The binder covers a largely helical surface of shikimate kinase from Acidobacteriota, where exposed tryptophan, cysteine and leucine side chains lie among charged and polar residues.

Target sequence: MVRLVGPGGSGKTTTGALLAARLGVSFVDLDRCFSERVGDISEFIKEHGYHNYARENIENYCWLLLQENRPGVMALSSGFMTYEPNAHPQYSRVRSEVELCPNTFALLPSFDREVCVFETVRRQIARPFARSGSKEEVTIRARFEVYMAMPVRNVETMRPARAVVDELVAALGAENHEFSTPNGLIPSADEEEMDARKRSMV

Starting minibinder, 84 residues: MTPEEMVKEVIKKAEASDDPEERLEIYKEFFKKIMEYMSTRVFNRAARLLLEYLKKTDQKLYEAVFKFVIKLILSDDADKLNSQ

A model of the two together, with the target as the first chain:
Amino acid sequence: MVRLVGPGGSGKTTTGALLAARLGVSFVDLDRCFSERVGDISEFIKEHGYHNYARENIENYCWLLLQENRPGVMALSSGFMTYEPNAHPQYSRVRSEVELCPNTFALLPSFDREVCVFETVRRQIARPFARSGSKEEVTIRARFEVYMAMPVRNVETMRPARAVVDELVAALGAENHEFSTPNGLIPSADEEEMDARKRSMV
Amino acid sequence: MTPEEMVKEVIKKAEASDDPEERLEIYKEFFKKIMEYMSTRVFNRAARLLLEYLKKTDQKLYEAVFKFVIKLILSDDADKLNSQ
Repeated sequence: MVRLVGPGGSGKTTTGALLAARLGVSFVDLDRCFSERVGDISEFIKEHGYHNYARENIENYCWLLLQENRPGVMALSSGFMTYEPNAHPQYSRVRSEVELCPNTFALLPSFDREVCVFETVRRQIARPFARSGSKEEVTIRARFEVYMAMPVRNVETMRPARAVVDELVAALGAENHEFSTPNGLIPSADEEEMDARKRSMV
Repeated sequence: MTPEEMVKEVIKKAEASDDPEERLEIYKEFFKKIMEYMSTRVFNRAARLLLEYLKKTDQKLYEAVFKFVIKLILSDDADKLNSQ
């Protein structure tokens, strides 16, 4: 299973769907799974708080591991690798598994801290219903440090989506060269882009 | 025997005990045997059925069993990667 991590607006959903189509495997967006199984993420956070959201989203991830058909490519929530250690009894184990898997990639707009933070903040502010957020910049800056410190391959995404996908395919070819038969499902790019913008801080 | 029948039987066996630690060990042994002798499909379905039941009836046991089931899955996945 290929796992894509990174900040909101880094293109995880768009790149993940294109990558899955190229590899002939299924694609799953963890935030979409949360919305389908639990409910609207923003409303859940408003009603129950972020700590309870993180706990529930870790369970959402774990339930995907128990499905009959595991995803070929998964886009993880923008905050998934940055939850508090006590968010869920499974989190330490799950986080380690994601970090140590050779098929985990961190998608970042740029490897330059200031460019990455600026672009991520810009995309956050530009989304519908965005609120002003010096707190959002602090969180985005802290998460950049987490992504750059992980023992995973980093990929810059301020390029055409095809170039990003080509790099991912080449990296997977260096680690693994056999893949499943194509599934043929491709999510709507417009719907996925809007969802990614809405969920940049989740 | 279907995963549904297997889960009903293990619940009956576990709930015959009043000792929470014995109940947990009964469920751990159940999943170890399924992991060793049955398909991944059977394991995952039995796990989903049992965990859904425990989430409604015993939250503490749910958390302990879920932790163990995920530990088994992640260990098995690591073994499969190393064999590639």

Binder helix 3 runs past target residues W63 and L66 to the loop containing Q67 and E68, while helix 4 also reaches the target's E59, C62, Q90, R93 and E97. Each step makes one replacement in the best design so far and is compared with that design. All structures and outcomes here come from computed predictions rather than measurements.

F66K, in binder helix 4, is strongly disfavored by the calculation. The phenylalanine lies against target E59, C62 and W63, and its backbone hydrogen-bonds to target Q90. With lysine, no reliable binding arrangement emerges, probably because a flexible, charged chain cannot supply the ring's broad nonpolar face.

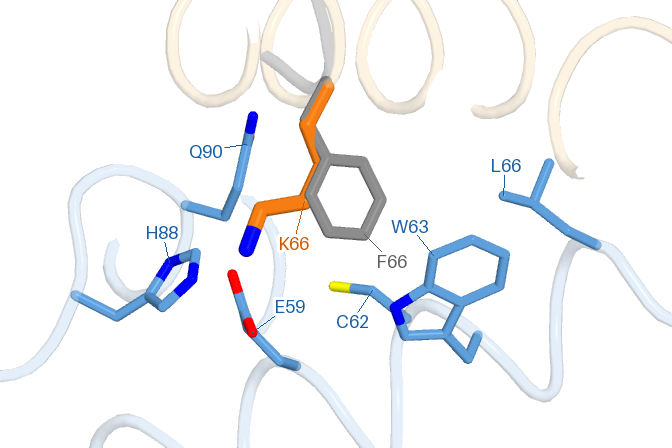
F66K laid onto the earlier design's pose, with the old side chain gray, the new one orange and target residues, including E59, C62 and W63, blue. Throughout, dashed lines are the polar contacts of just the one model drawn; only those that persist from model to model count as bonds in the text.

R23K, in binder helix 2, leaves predicted binding about the same and is not kept. Neither side chain engages the target consistently, and the positive charge is conserved. Elsewhere, binder D77 now sits near the like-charged target E97, without evident cost.

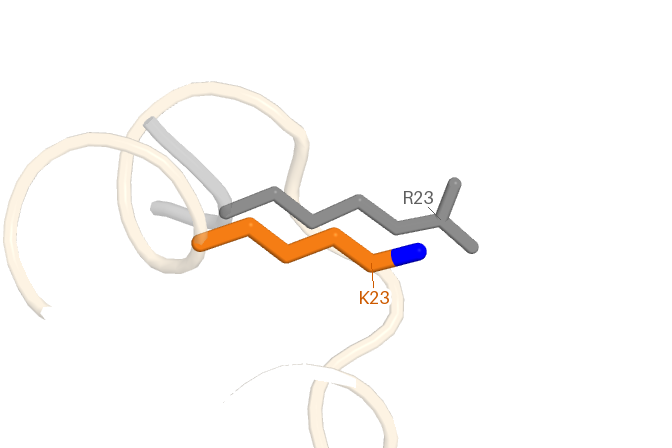
R23K, with no target residue near enough to draw.

With A47Y in binder helix 3, predicted binding is much weaker. The alanine's methyl group rests on target L66, whereas the tyrosine variant cannot be placed with confidence. The helix probably approaches too closely here to admit an aromatic ring.

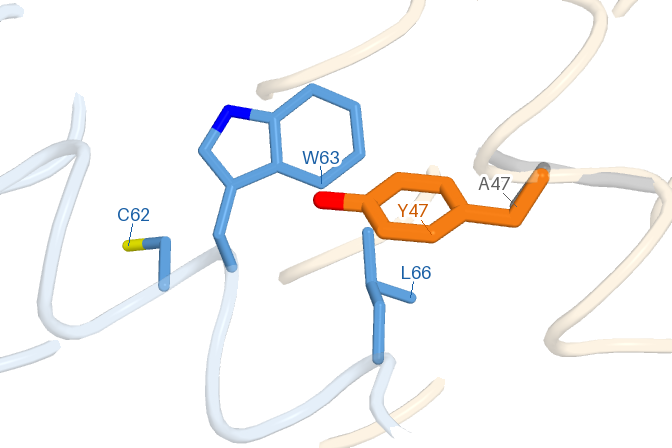
A47Y laid onto the earlier design's pose, beside target C62, W63 and L66.

I73W, in binder helix 4, is expected to hurt considerably. The isoleucine also meets target L66, and with tryptophan the binding geometry becomes uncertain. A rigid indole may simply need more room than this site offers.

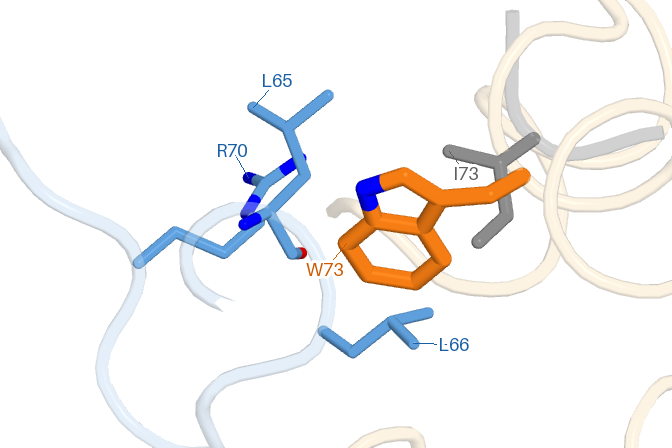
I73W with target L65, L66 and R70.

The replacement N44M, in binder helix 3, is heavily disfavored by the calculation. Asparagine both touches target L66 and hydrogen-bonds to the backbone of target Q67. Methionine cannot donate that bond, which may be why the variant finds no well-defined position on the target.

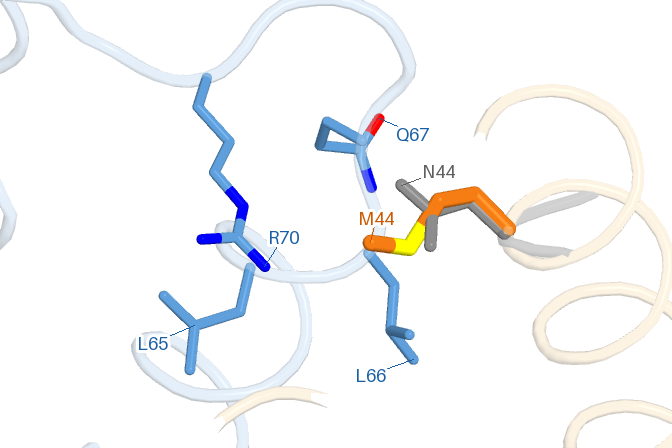
N44M laid onto the earlier design's pose, near target L65, L66, Q67 and R70.

F68W, in binder helix 4, is essentially neutral in the calculation, so the starting design remains the best so far. Neither ring makes a lasting contact with the target, which plausibly explains why the extra bulk is tolerated. Binder D77 again comes near target E97.

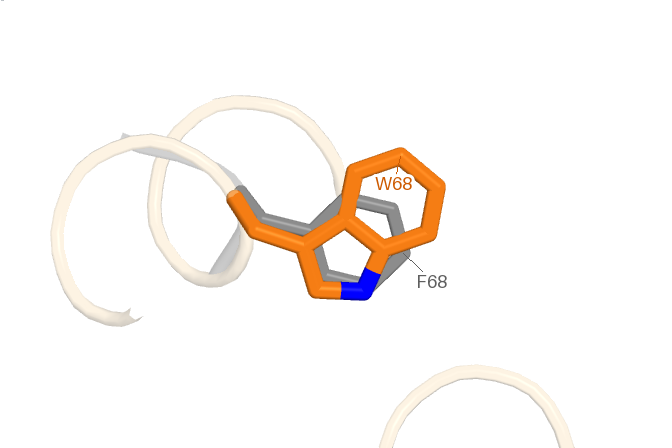
F68W, with no target residue within drawing range.

I73V, in binder helix 4, gives stronger predicted binding and is carried forward. Isoleucine sits against target L66, while the shorter valine only grazes target L66 and R70. The contacts do not explain the gain, although the result with tryptophan also suggests that space is limited.

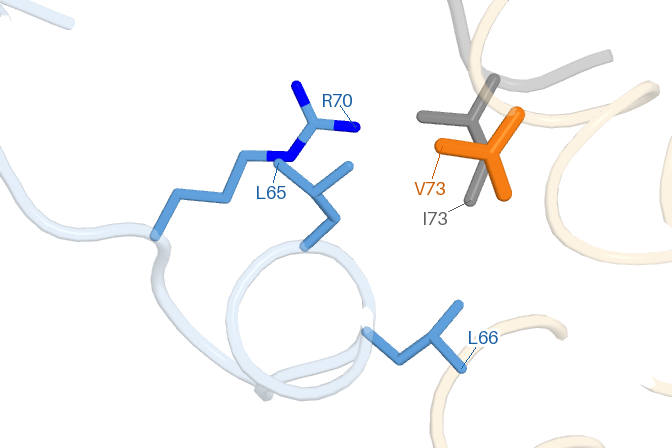
I73V with target L65, L66 and R70.

For E52F, in binder helix 3, predicted binding is far weaker. The glutamate only brushes target W63, and the phenylalanine establishes no persistent contact. So small a change at the interface does not account for the size of the loss.

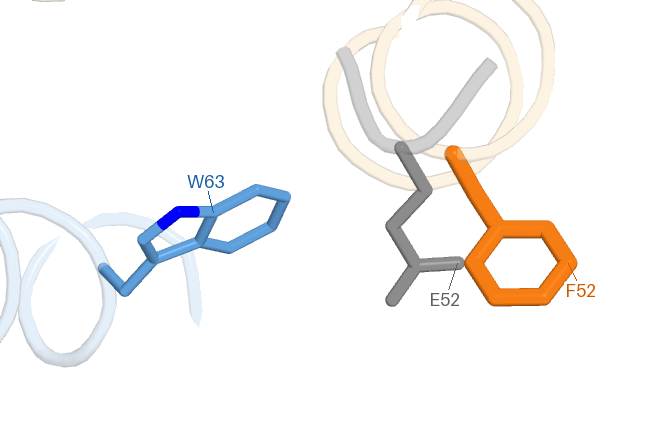
E52F beside target W63.

K71E, in binder helix 4, is favored by the calculation and joins I73V in the best design so far. The lysine touches target R93 in the starting model but has no regular partner by this step. Glutamate makes glancing contact with target Q90 and R93. No salt bridge appears, but a negative charge probably suits the neighborhood of that arginine better than a positive one.

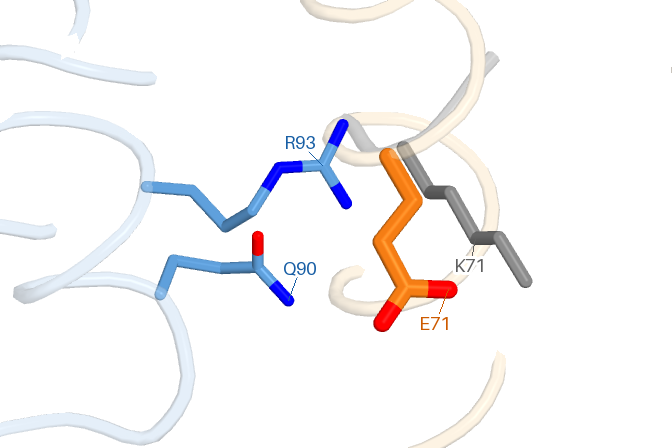
K71E with target Q90 and R93.

E63Y, in binder helix 4, is expected to hurt and is set aside. The glutamate, salt-bridged to target R55 in the starting model, now meets it only lightly. Tyrosine skims target R55, E59 and H88 without settling against them, so it may give up a charge attraction for little in return.

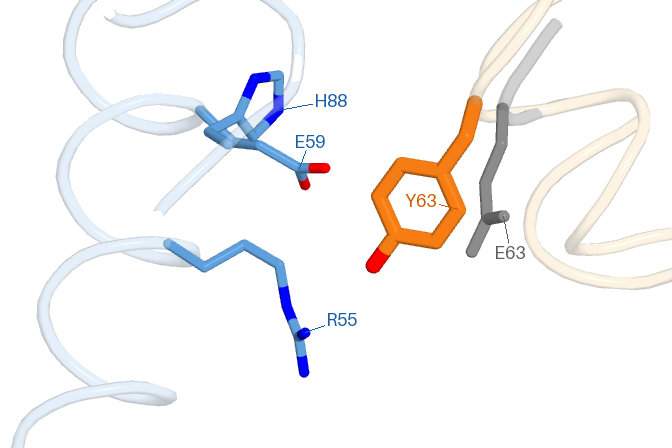
E63Y with target R55, E59 and H88.

Y62H, in binder helix 4, makes predicted binding much weaker. Tyrosine leans on target E59 and hydrogen-bonds to both it and target W63, whereas histidine holds no stable contact. Although histidine can form hydrogen bonds, it is probably too short to reach these partners. New packing between binder E52 and target W63 does not compensate.

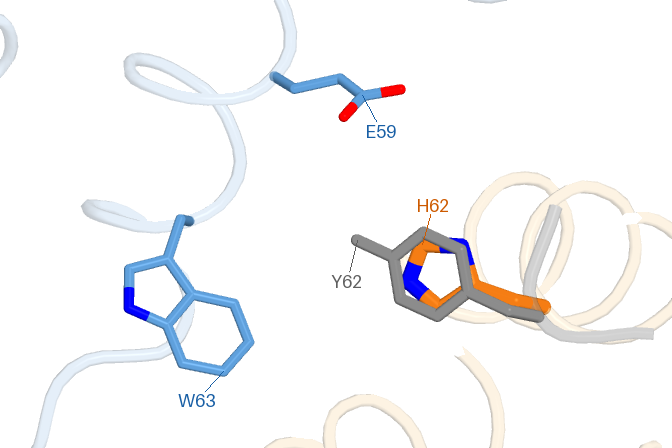
Y62H with target E59 and W63.

R48Q, in binder helix 3, is sharply disfavored by the calculation. Arginine lies along target W63 and L66 and hydrogen-bonds to the backbone of the latter. Glutamine preserves the bond but loses the packing, which suggests that the surface covered by arginine's long side chain matters in its own right.

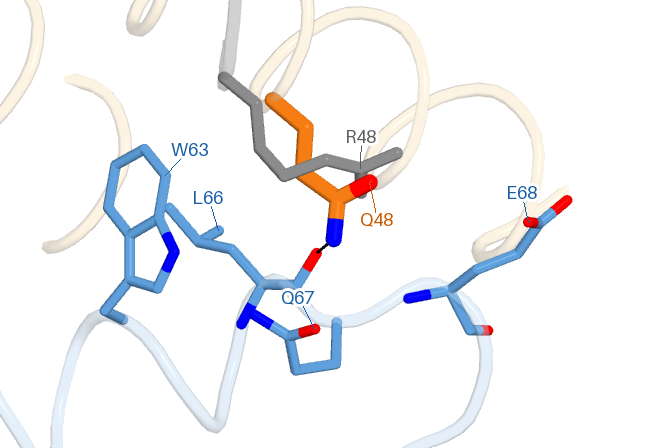
R48Q with target W63, L66, Q67 and E68.

S75D, in binder helix 4, is expected to help and is retained alongside I73V and K71E. The serine's hydrogen bond to target R93 becomes a salt bridge with aspartate. The likely benefit is a full negative charge facing the arginine, obtained with little added bulk.

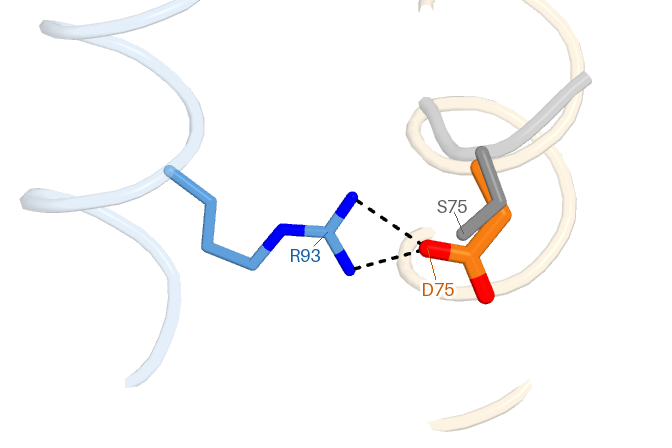
S75D beside target R93.

With I70M, in binder helix 4, predicted binding is about unchanged, and isoleucine stays. Both side chains nestle against target C62, L66 and Q90. Methionine also reaches target L65, while binder L81 loses its contact with target P102. A flexible nonpolar chain of similar volume seems to fill the site equally well.

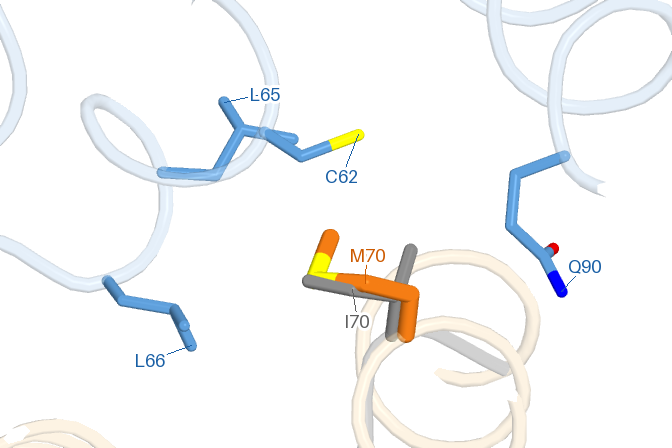
I70M with target C62, L65, L66 and Q90.

I70W, at the same binder position, leaves predicted binding far weaker. The isoleucine's fit against target C62, L66 and Q90 gives way to a complex that cannot be modelled reliably. Since methionine is tolerated, the size and rigidity of tryptophan are the likely obstacles.

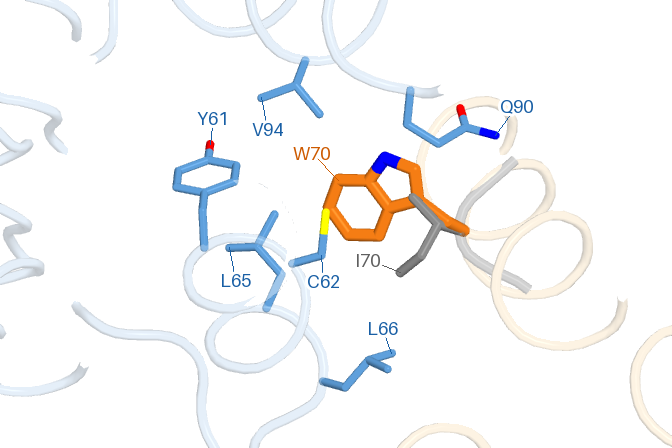
I70W among target Y61, C62, L65, L66, Q90 and V94.

D77Y, in binder helix 4, is strongly disfavored by the calculation. Aspartate forms a salt bridge with target R70 while lying against the like-charged target E97. Tyrosine contacts target L65, R70 and E97, with a hydrogen bond in place of the bridge. Elsewhere, binder N44 gains contact with target Q67 and binder R45 pairs with target E68, but binder K67 loses its backbone hydrogen bond to target Q90. The lost charge pair and backbone bond may outweigh these additions.

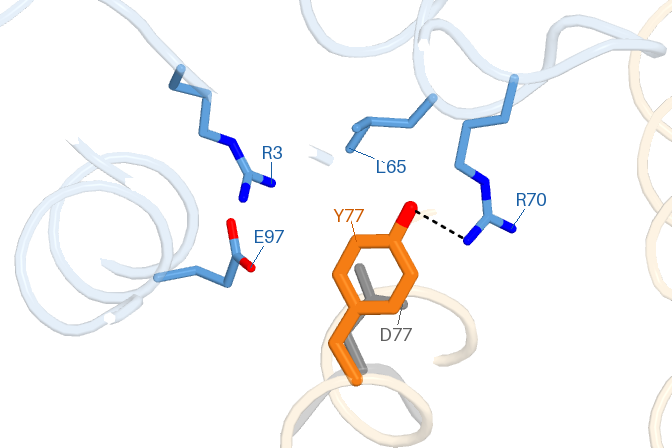
D77Y with target R3, L65, R70 and E97.

D75G, in binder helix 4, weakens predicted binding, so aspartate is kept. Its salt bridge to target R93 dwindles to a marginal contact with glycine, and binder L81 parts from target P102. That both serine and glycine rank below aspartate points to the value of the charge, and glycine may also loosen the helix.

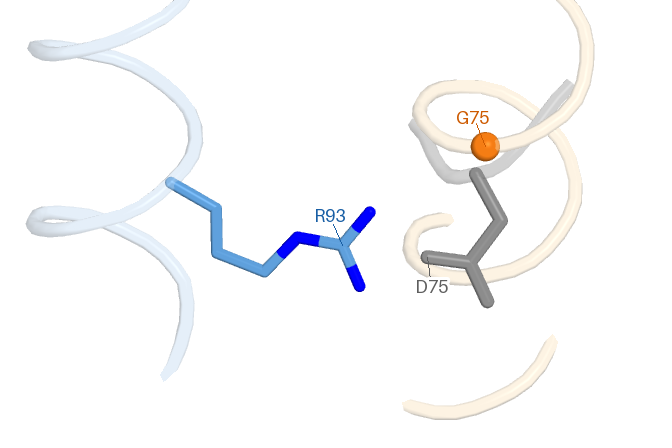
D75G beside target R93.

The best design overall combines K71E, I73V and S75D. Its predicted binding is much stronger than that of the starting design, and its interface is modelled with confidence.

Final sequence: MTPEEMVKEVIKKAEASDDPEERLEIYKEFFKKIMEYMSTRVFNRAARLLLEYLKKTDQKLYEAVFKFVIELVLDDDADKLNSQ

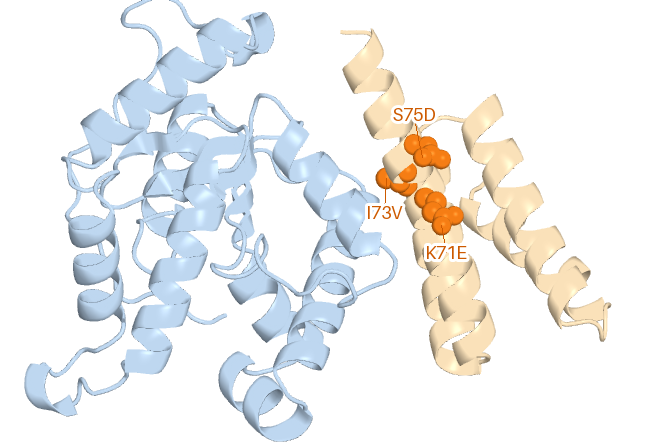
The whole final complex, with the target pale blue, the binder pale orange and the side chains changed by K71E, I73V and S75D as orange spheres.

On this target, the predictions favor closely fitted nonpolar side chains over C62, W63, L65 and L66. In the binder, that means an aromatic F66, a small A47, a medium-sized isoleucine or methionine at position 70 and a compact valine at 73, which meets target L65 in the final model. Around this center, they favor polar groups of suitable reach: binder N44 for the backbone of target Q67, binder Y62 for target E59 and W63, and binder R48 stretched across target W63 and L66.

At the edge, the calculation prefers acidic binder residues facing target arginines, with E71 and D75 near the target's R93, D77 at its R70 and E63 near its R55. It argues against large rings at binder positions 47, 70 and 73, lysine at 66, replacements that give up hydrogen bonds or reach at 44, 48 and 62, glycine at 75, and aromatic residues in place of the acids at 52, 63 and 77.